Researcher: The target is a nucleotidyltransferase domain-containing protein from a Burkholderiales bacterium: MTPSEALNLHREALRQLCRSYGFARPCVFGSVLTHTDTEDSDLDLLVESQDGTTLFTLAGLEQDAQVLTGVRVSVLTPGFLSPKYRDRVMRQAEPL

The starting nanobody, numbered sequentially, is: QVQLQESGGGLVQPGGSLRLSCTASESISNFLVVGWYRQISGKERELVARILIGSPGTDYSDSVKGRFTITRDNTKNTVYLQMNSLKRGDTAVYYCNAIFIRGRRLQQIWGQGTQVTVSS

In silico complex, binder last:
Amino acid sequence: MTPSEALNLHREALRQLCRSYGFARPCVFGSVLTHTDTEDSDLDLLVESQDGTTLFTLAGLEQDAQVLTGVRVSVLTPGFLSPKYRDRVMRQAEPL
Amino acid sequence: QVQLQESGGGLVQPGGSLRLSCTASESISNFLVVGWYRQISGKERELVARILIGSPGTDYSDSVKGRFTITRDNTKNTVYLQMNSLKRGDTAVYYCNAIFIRGRRLQQIWGQGTQVTVSS
């Protein structure tokens, strides 16, 4: 199963999961948006940091999202990206 | 505290059919996904089929597409797996699985399993 296929199936459940972590506006980015994803690709999520967001928080969401969707999920925040990469990701990203 | 109970397993000849049932101890409308996994002896547990609750959608492994059908009955808190055209390679313990959110984290529960044996 590719990330695009997983997203088509689980989009609403994935939104609910992100909201349960306190992330109100999760986005997708990367190969799913360019339709270049393969079965080896991650589903790339972008979330905004909240009070209490840690690397442990992001890792927990990644694990839960993988259990839910059946594909590997990568979760990033803008603050952990280099400025050049951040600008590109922020322009590309679309709402989940 | 939430419990799943599988039933409907048994012995069947190749080409035969069985219907598995998975009944939850609470309303299945509280779940995100309910599914069936199987463990073939000597192998890791693998996905068979999943059905989404609250939105349309089903997901099947390639090995069972066209032969197995997952359905649900919310009034009975039950998810079914109709298994047709059974093969010897389908011999396994079949486990029901449910996924839901409680608190802020995803929770996952498993039933105890039901044996399906396909033999001549």

Modeller: Every structure here is predicted, and every effect comes from the model's assessment of the interface, not from measurement.

Researcher: How does L52D+G54V+R104G+L106M fare?

Modeller: Binder L52 touches target L9 and H10, G54 has no steady partner, and R104's backbone hydrogen-bonds to target S20. L106 meets target L17, V67 and D64, with a backbone bond to D64. Predicted affinity is higher, making this the baseline. D52 adds a hydrogen bond to target H10 and V54 reaches E12 and A13. These gains in CDR2 perhaps outweigh CDR3's loss of both backbone bonds and of R105's contact with target Y21.

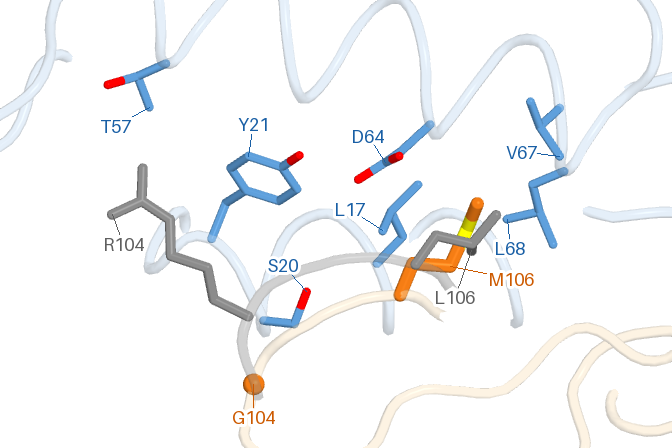
L106M+R104G near target L17, S20 and D64, with old side chains gray, new ones orange and target residues blue. Each close-up shows one of several predicted models, with close polar atoms joined by dashes; a bond that most other predictions lack is treated as absent in the text.

Researcher: And L32K+G57A, where L32 in CDR1 rests on target L68 and G57 in CDR2 grazes L9?

Modeller: It falls far behind in the prediction, with no reliable pose. Lysine's charge probably suits the hydrophobic contact poorly, though G57A may contribute.

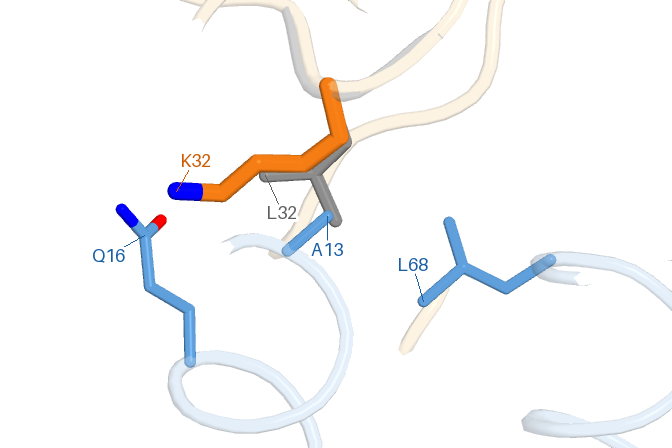
L32K overlaid on the baseline pose beside target A13, Q16 and L68.

Researcher: What about D52G+V54I+G57P+I99Y?

Modeller: The old residues respectively touch target L9/H10, E12/A13, L9 (faintly) and V67/L68. Predicted affinity is much lower, and placement is uncertain. Glycine removes a hydrogen-bonding side chain, while tyrosine in CDR3 may crowd the nonpolar patch.

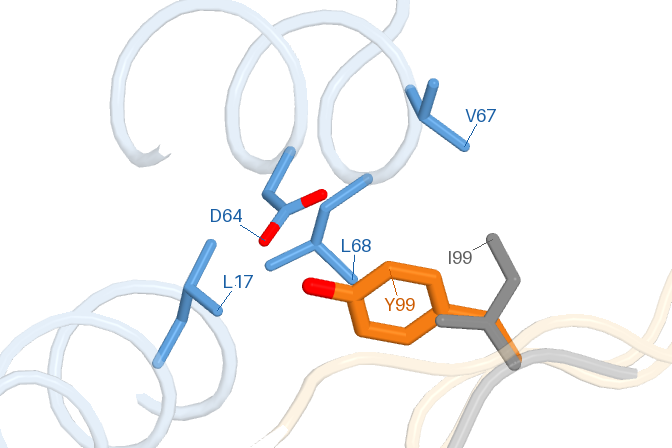
I99Y overlaid near target V67 and L68.

Researcher: What does G57F+I99R+I101V+G104Y do?

Modeller: The glycines skim target L9 and S20, I99 covers V67 and L68, and I101 meets Q16 and S20. The candidate comes out far behind in the prediction. Its contacts are unresolved, but arginine against hydrophobic side chains is a plausible cost.

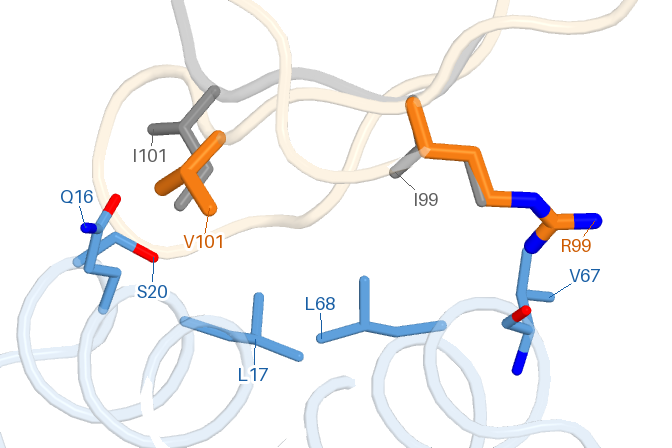
I99R+I101V overlaid near target Q16, S20, V67 and L68.

Researcher: What of I99L+R102G, with I99 on target V67 and L68, and R102 lacking steady contacts?

Modeller: It comes out ahead in the prediction and becomes the baseline. L99 keeps both partners, G102 stays free, and binder L32 gains target Q16. Leucine may fit better, or glycine may relax the loop; neither is isolated.

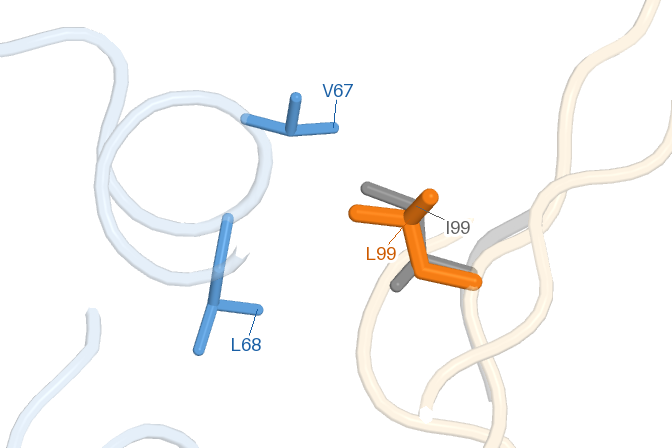
I99L beside target V67 and L68.

Researcher: How about L32V+V33D+D52A+G104S?

Modeller: Binder L32 touches target A13, Q16 and L68; V33 meets L68, D52 bonds to H10, and G104 grazes S20. Predicted affinity is far lower, without a dependable pose. Losing the histidine bond and putting charge near L68 could both hurt.

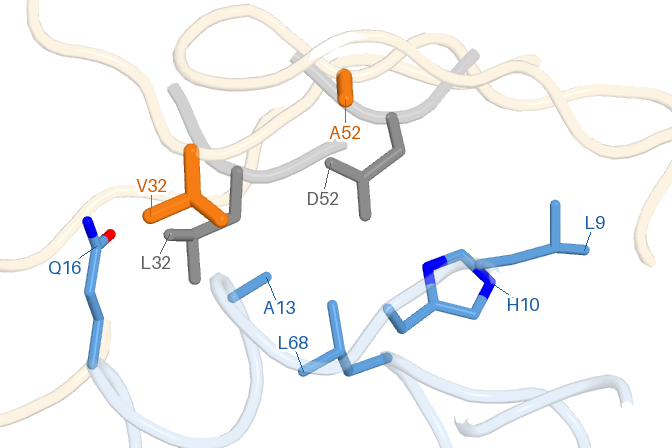
L32V+D52A near target H10, A13 and L68.

Researcher: And V33T+I101N, where V33 touches target L68, and I101 meets L17 and S20?

Modeller: The prediction puts it far behind. No clear arrangement emerges, though both substitutions add polarity beside target leucines, where shedding water is probably costly.

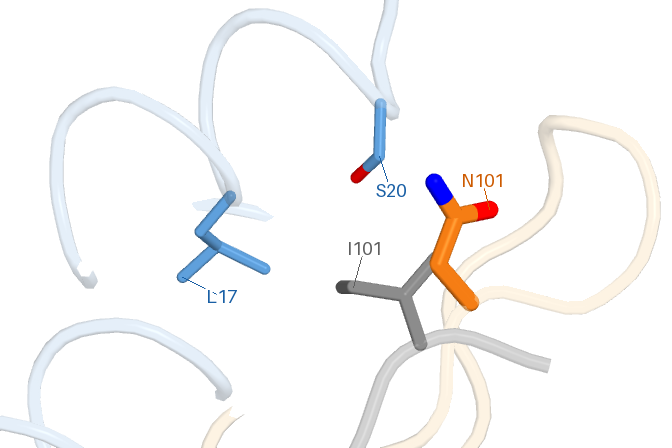
I101N beside target L17 and S20.

Researcher: What happens with V33N+M106K, given V33 on target L68 and M106 against L17, D64 and V67?

Modeller: Predicted affinity is much lower, with unresolved contacts. Lysine could pair with target D64, but the hydrophobic neighbours probably disfavor both polar replacements.

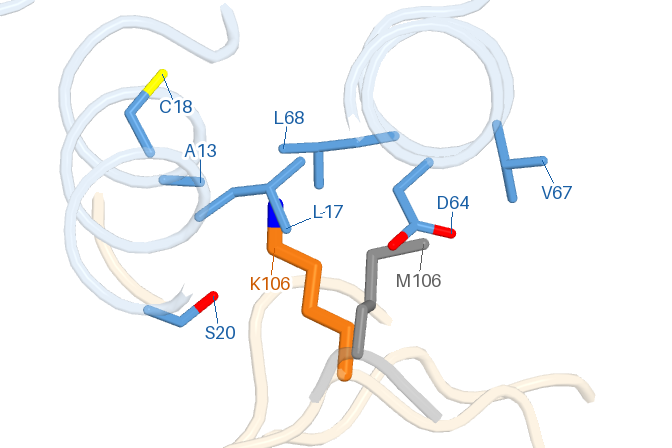
M106K overlaid near target L17, D64 and V67.

Researcher: And L32I+Q108P? L32 touches target A13, Q16 and L68, while Q108 brushes V67.

Modeller: It lands far behind in the prediction and cannot be placed reliably. Isoleucine's branch next to the backbone may fit poorly, or proline may distort CDR3.

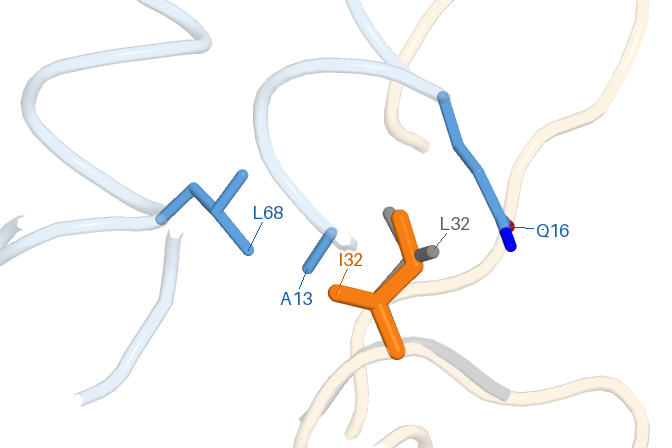
L32I overlaid near target A13, Q16 and L68.

Researcher: What about P56D+M106L? P56 in CDR2 has no steady partner, and M106 meets target L17, D64 and V67.

Modeller: Predicted affinity is higher, so both substitutions join the baseline. D56 makes no steady contact, but L106 regains its backbone bond to target D64. Binder S55 and G104 gain hydrogen bonds to target L9 and S20, and R105 settles against Y21, although some packing on Q16 goes. Either substitution might seat the loops better.

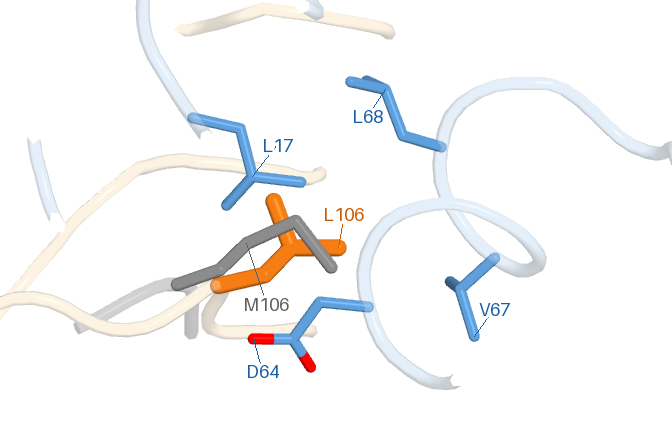
M106L beside target L17, D64 and V67.

Researcher: How does D52P+L99A do, with D52 bonded to target H10 and L99 covering V67 and L68?

Modeller: It comes out behind in the prediction. P52 touches target L9 instead, and A99 loses steady contact. Binder Q108 picks up V67, apparently too little compensation.

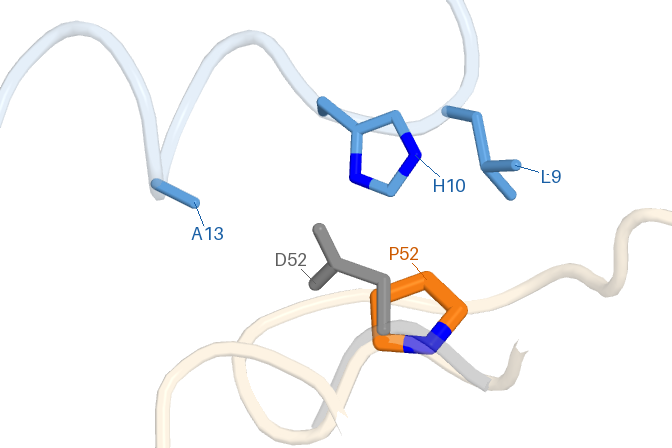
D52P near target L9 and H10.

Researcher: And R50W+D52M? R50 in CDR2 hydrogen-bonds to the target backbone at V67 and L68, and D52 to H10.

Modeller: Predicted affinity is far lower, with no trustworthy pose. These largely nonpolar replacements probably cannot reproduce those bonds.

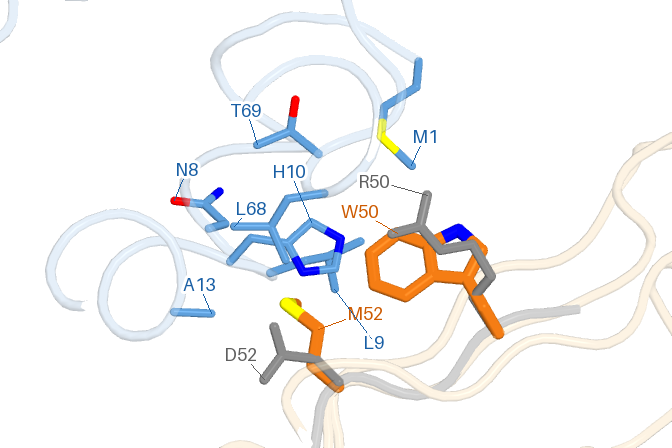
R50W+D52M overlaid near target H10 and L68.

Researcher: What does L32F+V54I+L99F+L106F do?

Modeller: The old residues respectively touch target A13/L68, E12, V67/L68 and D64/V67. The prediction leaves it far behind. F32 and I54 add contacts, but F99 loses target L68, F106 trades V67 for L17, and the backbone bonds to D64 and S20 disappear. Bulky rings may displace CDR3.

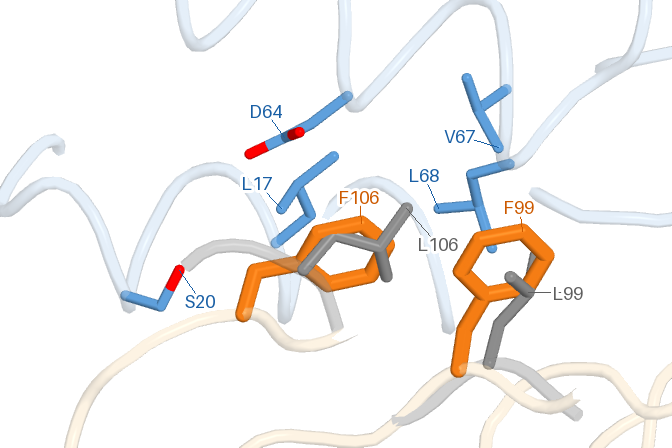
L99F+L106F near target L17, D64, V67 and L68.

Researcher: What about S55N+L106R?

Modeller: Binder S55 hydrogen-bonds to target L9's backbone, while L106 lies against target D64 and V67 and bonds to D64 through its own backbone. Predicted affinity is much lower. The pose is too uncertain to explain why, but arginine may be too long and polar for a spot beside V67, despite the nearby acid.

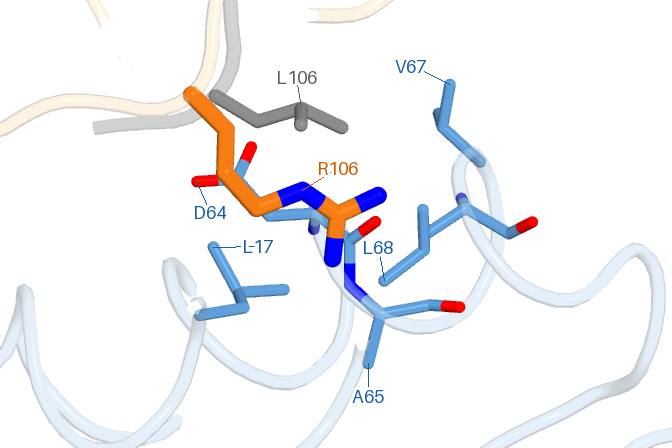
L106R overlaid near target L17, D64 and V67.

Researcher: And D52S+G104S, with D52 bonded to target H10 and G104's backbone to S20?

Modeller: This candidate comes out far behind in the prediction, and its contacts cannot be read. Serine at 52 may be too short to reach the histidine, while a side chain at 104 could restrict a backbone shape that glycine allows.

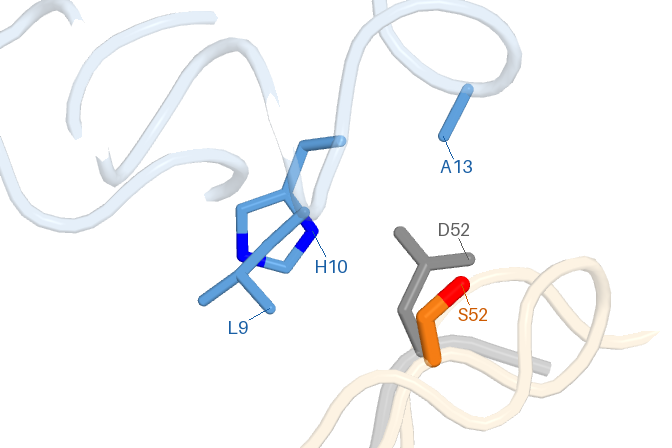
D52S overlaid near target L9, H10 and A13.

Researcher: How does L32Y+V33L+R50Y+G104Q fare?

Modeller: Binder L32 rests on target A13 and L68, V33 brushes H10 and L68, R50 bonds to the backbone of V67 and L68, and G104 bonds to S20. Predicted affinity is far lower, with no settled placement. Larger CDR1 side chains may crowd target L68, and tyrosine is unlikely to replace arginine's hydrogen bonds.

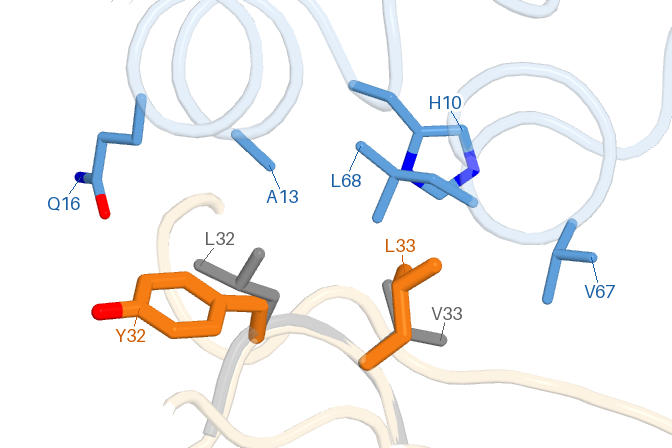
L32Y+V33L overlaid near target H10, A13 and L68.

Researcher: How about S55R+G57P+L99V+R105K?

Modeller: S55 bonds to target L9's backbone, G57 skims L9, L99 covers V67 and L68, and R105 bonds to Y21. Predicted affinity is much lower. R55 and P57 touch target E12 and L9, but V99 loses L68, K105 loses Y21, and CDR3's backbone bonds vanish. Shorter side chains may leave that loop poorly supported.

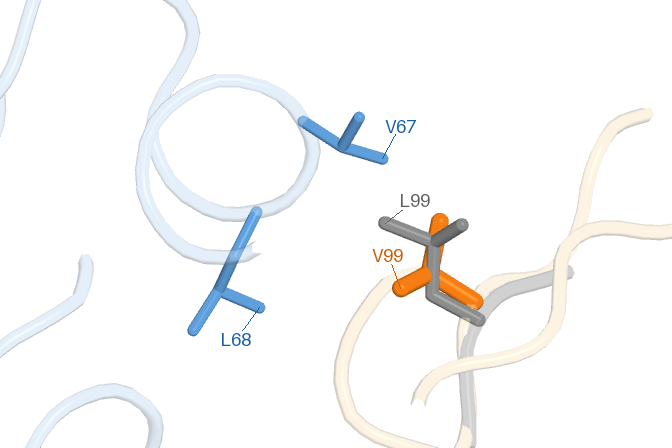
L99V beside target V67 and L68.

Researcher: And V54R+R105Y, where V54 touches target E12 and R105 both leans on and bonds to Y21?

Modeller: It falls far behind in the prediction. Without a dependable pose, the cause is unclear. R54 could in principle pair with target E12, but may not fit, and tyrosine at 105 may not reproduce arginine's hold on Y21.

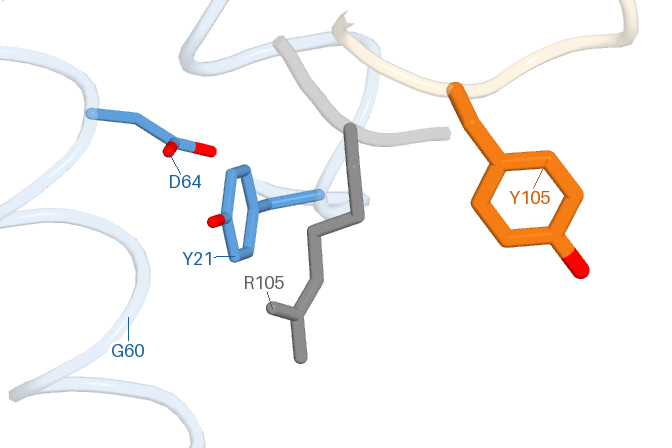
R105Y overlaid near target Y21, G60 and D64.

Researcher: Which design is best overall?

Modeller: The baseline carrying L52D+G54V+P56D+I99L+R102G+R104G, with leucine restored at 106. Its predicted affinity is far higher than the starting nanobody's, and its interface is modelled with confidence. Its sequence is: QVQLQESGGGLVQPGGSLRLSCTASESISNFLVVGWYRQISGKERELVARIDIVSDGTDYSDSVKGRFTITRDNTKNTVYLQMNSLKRGDTAVYYCNALFIGGGRLQQIWGQGTQVTVSS

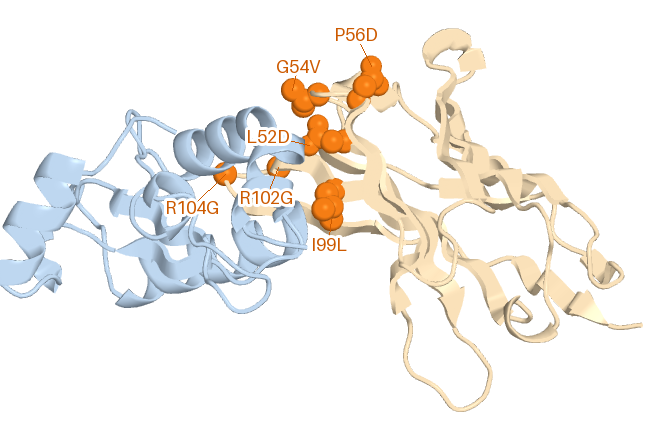
The final complex, with the target pale blue, the binder pale orange and side chains that differ from the start as orange spheres.

Researcher: What does this target want from a binder?

Modeller: The predictions favor medium-sized aliphatic side chains around target V67 and L68, supplied by binder L32, L99 and L106, with I101 against target Q16 and S20 and V54 against E12. Hydrogen bonds surround that patch: binder R50 to the target backbone at V67 and L68, D52 to H10, S55 to L9's backbone, and R105 to Y21. The backbones of binder G104 and L106 add bonds to target S20 and D64.

Candidates fall behind in the prediction when they put charged or polar side chains against the hydrophobic patch, crowd it with aromatic rings, shrink binder position 99, or give up R50, D52, G104 or R105. Since every candidate combines substitutions, these preferences for single positions remain inferences.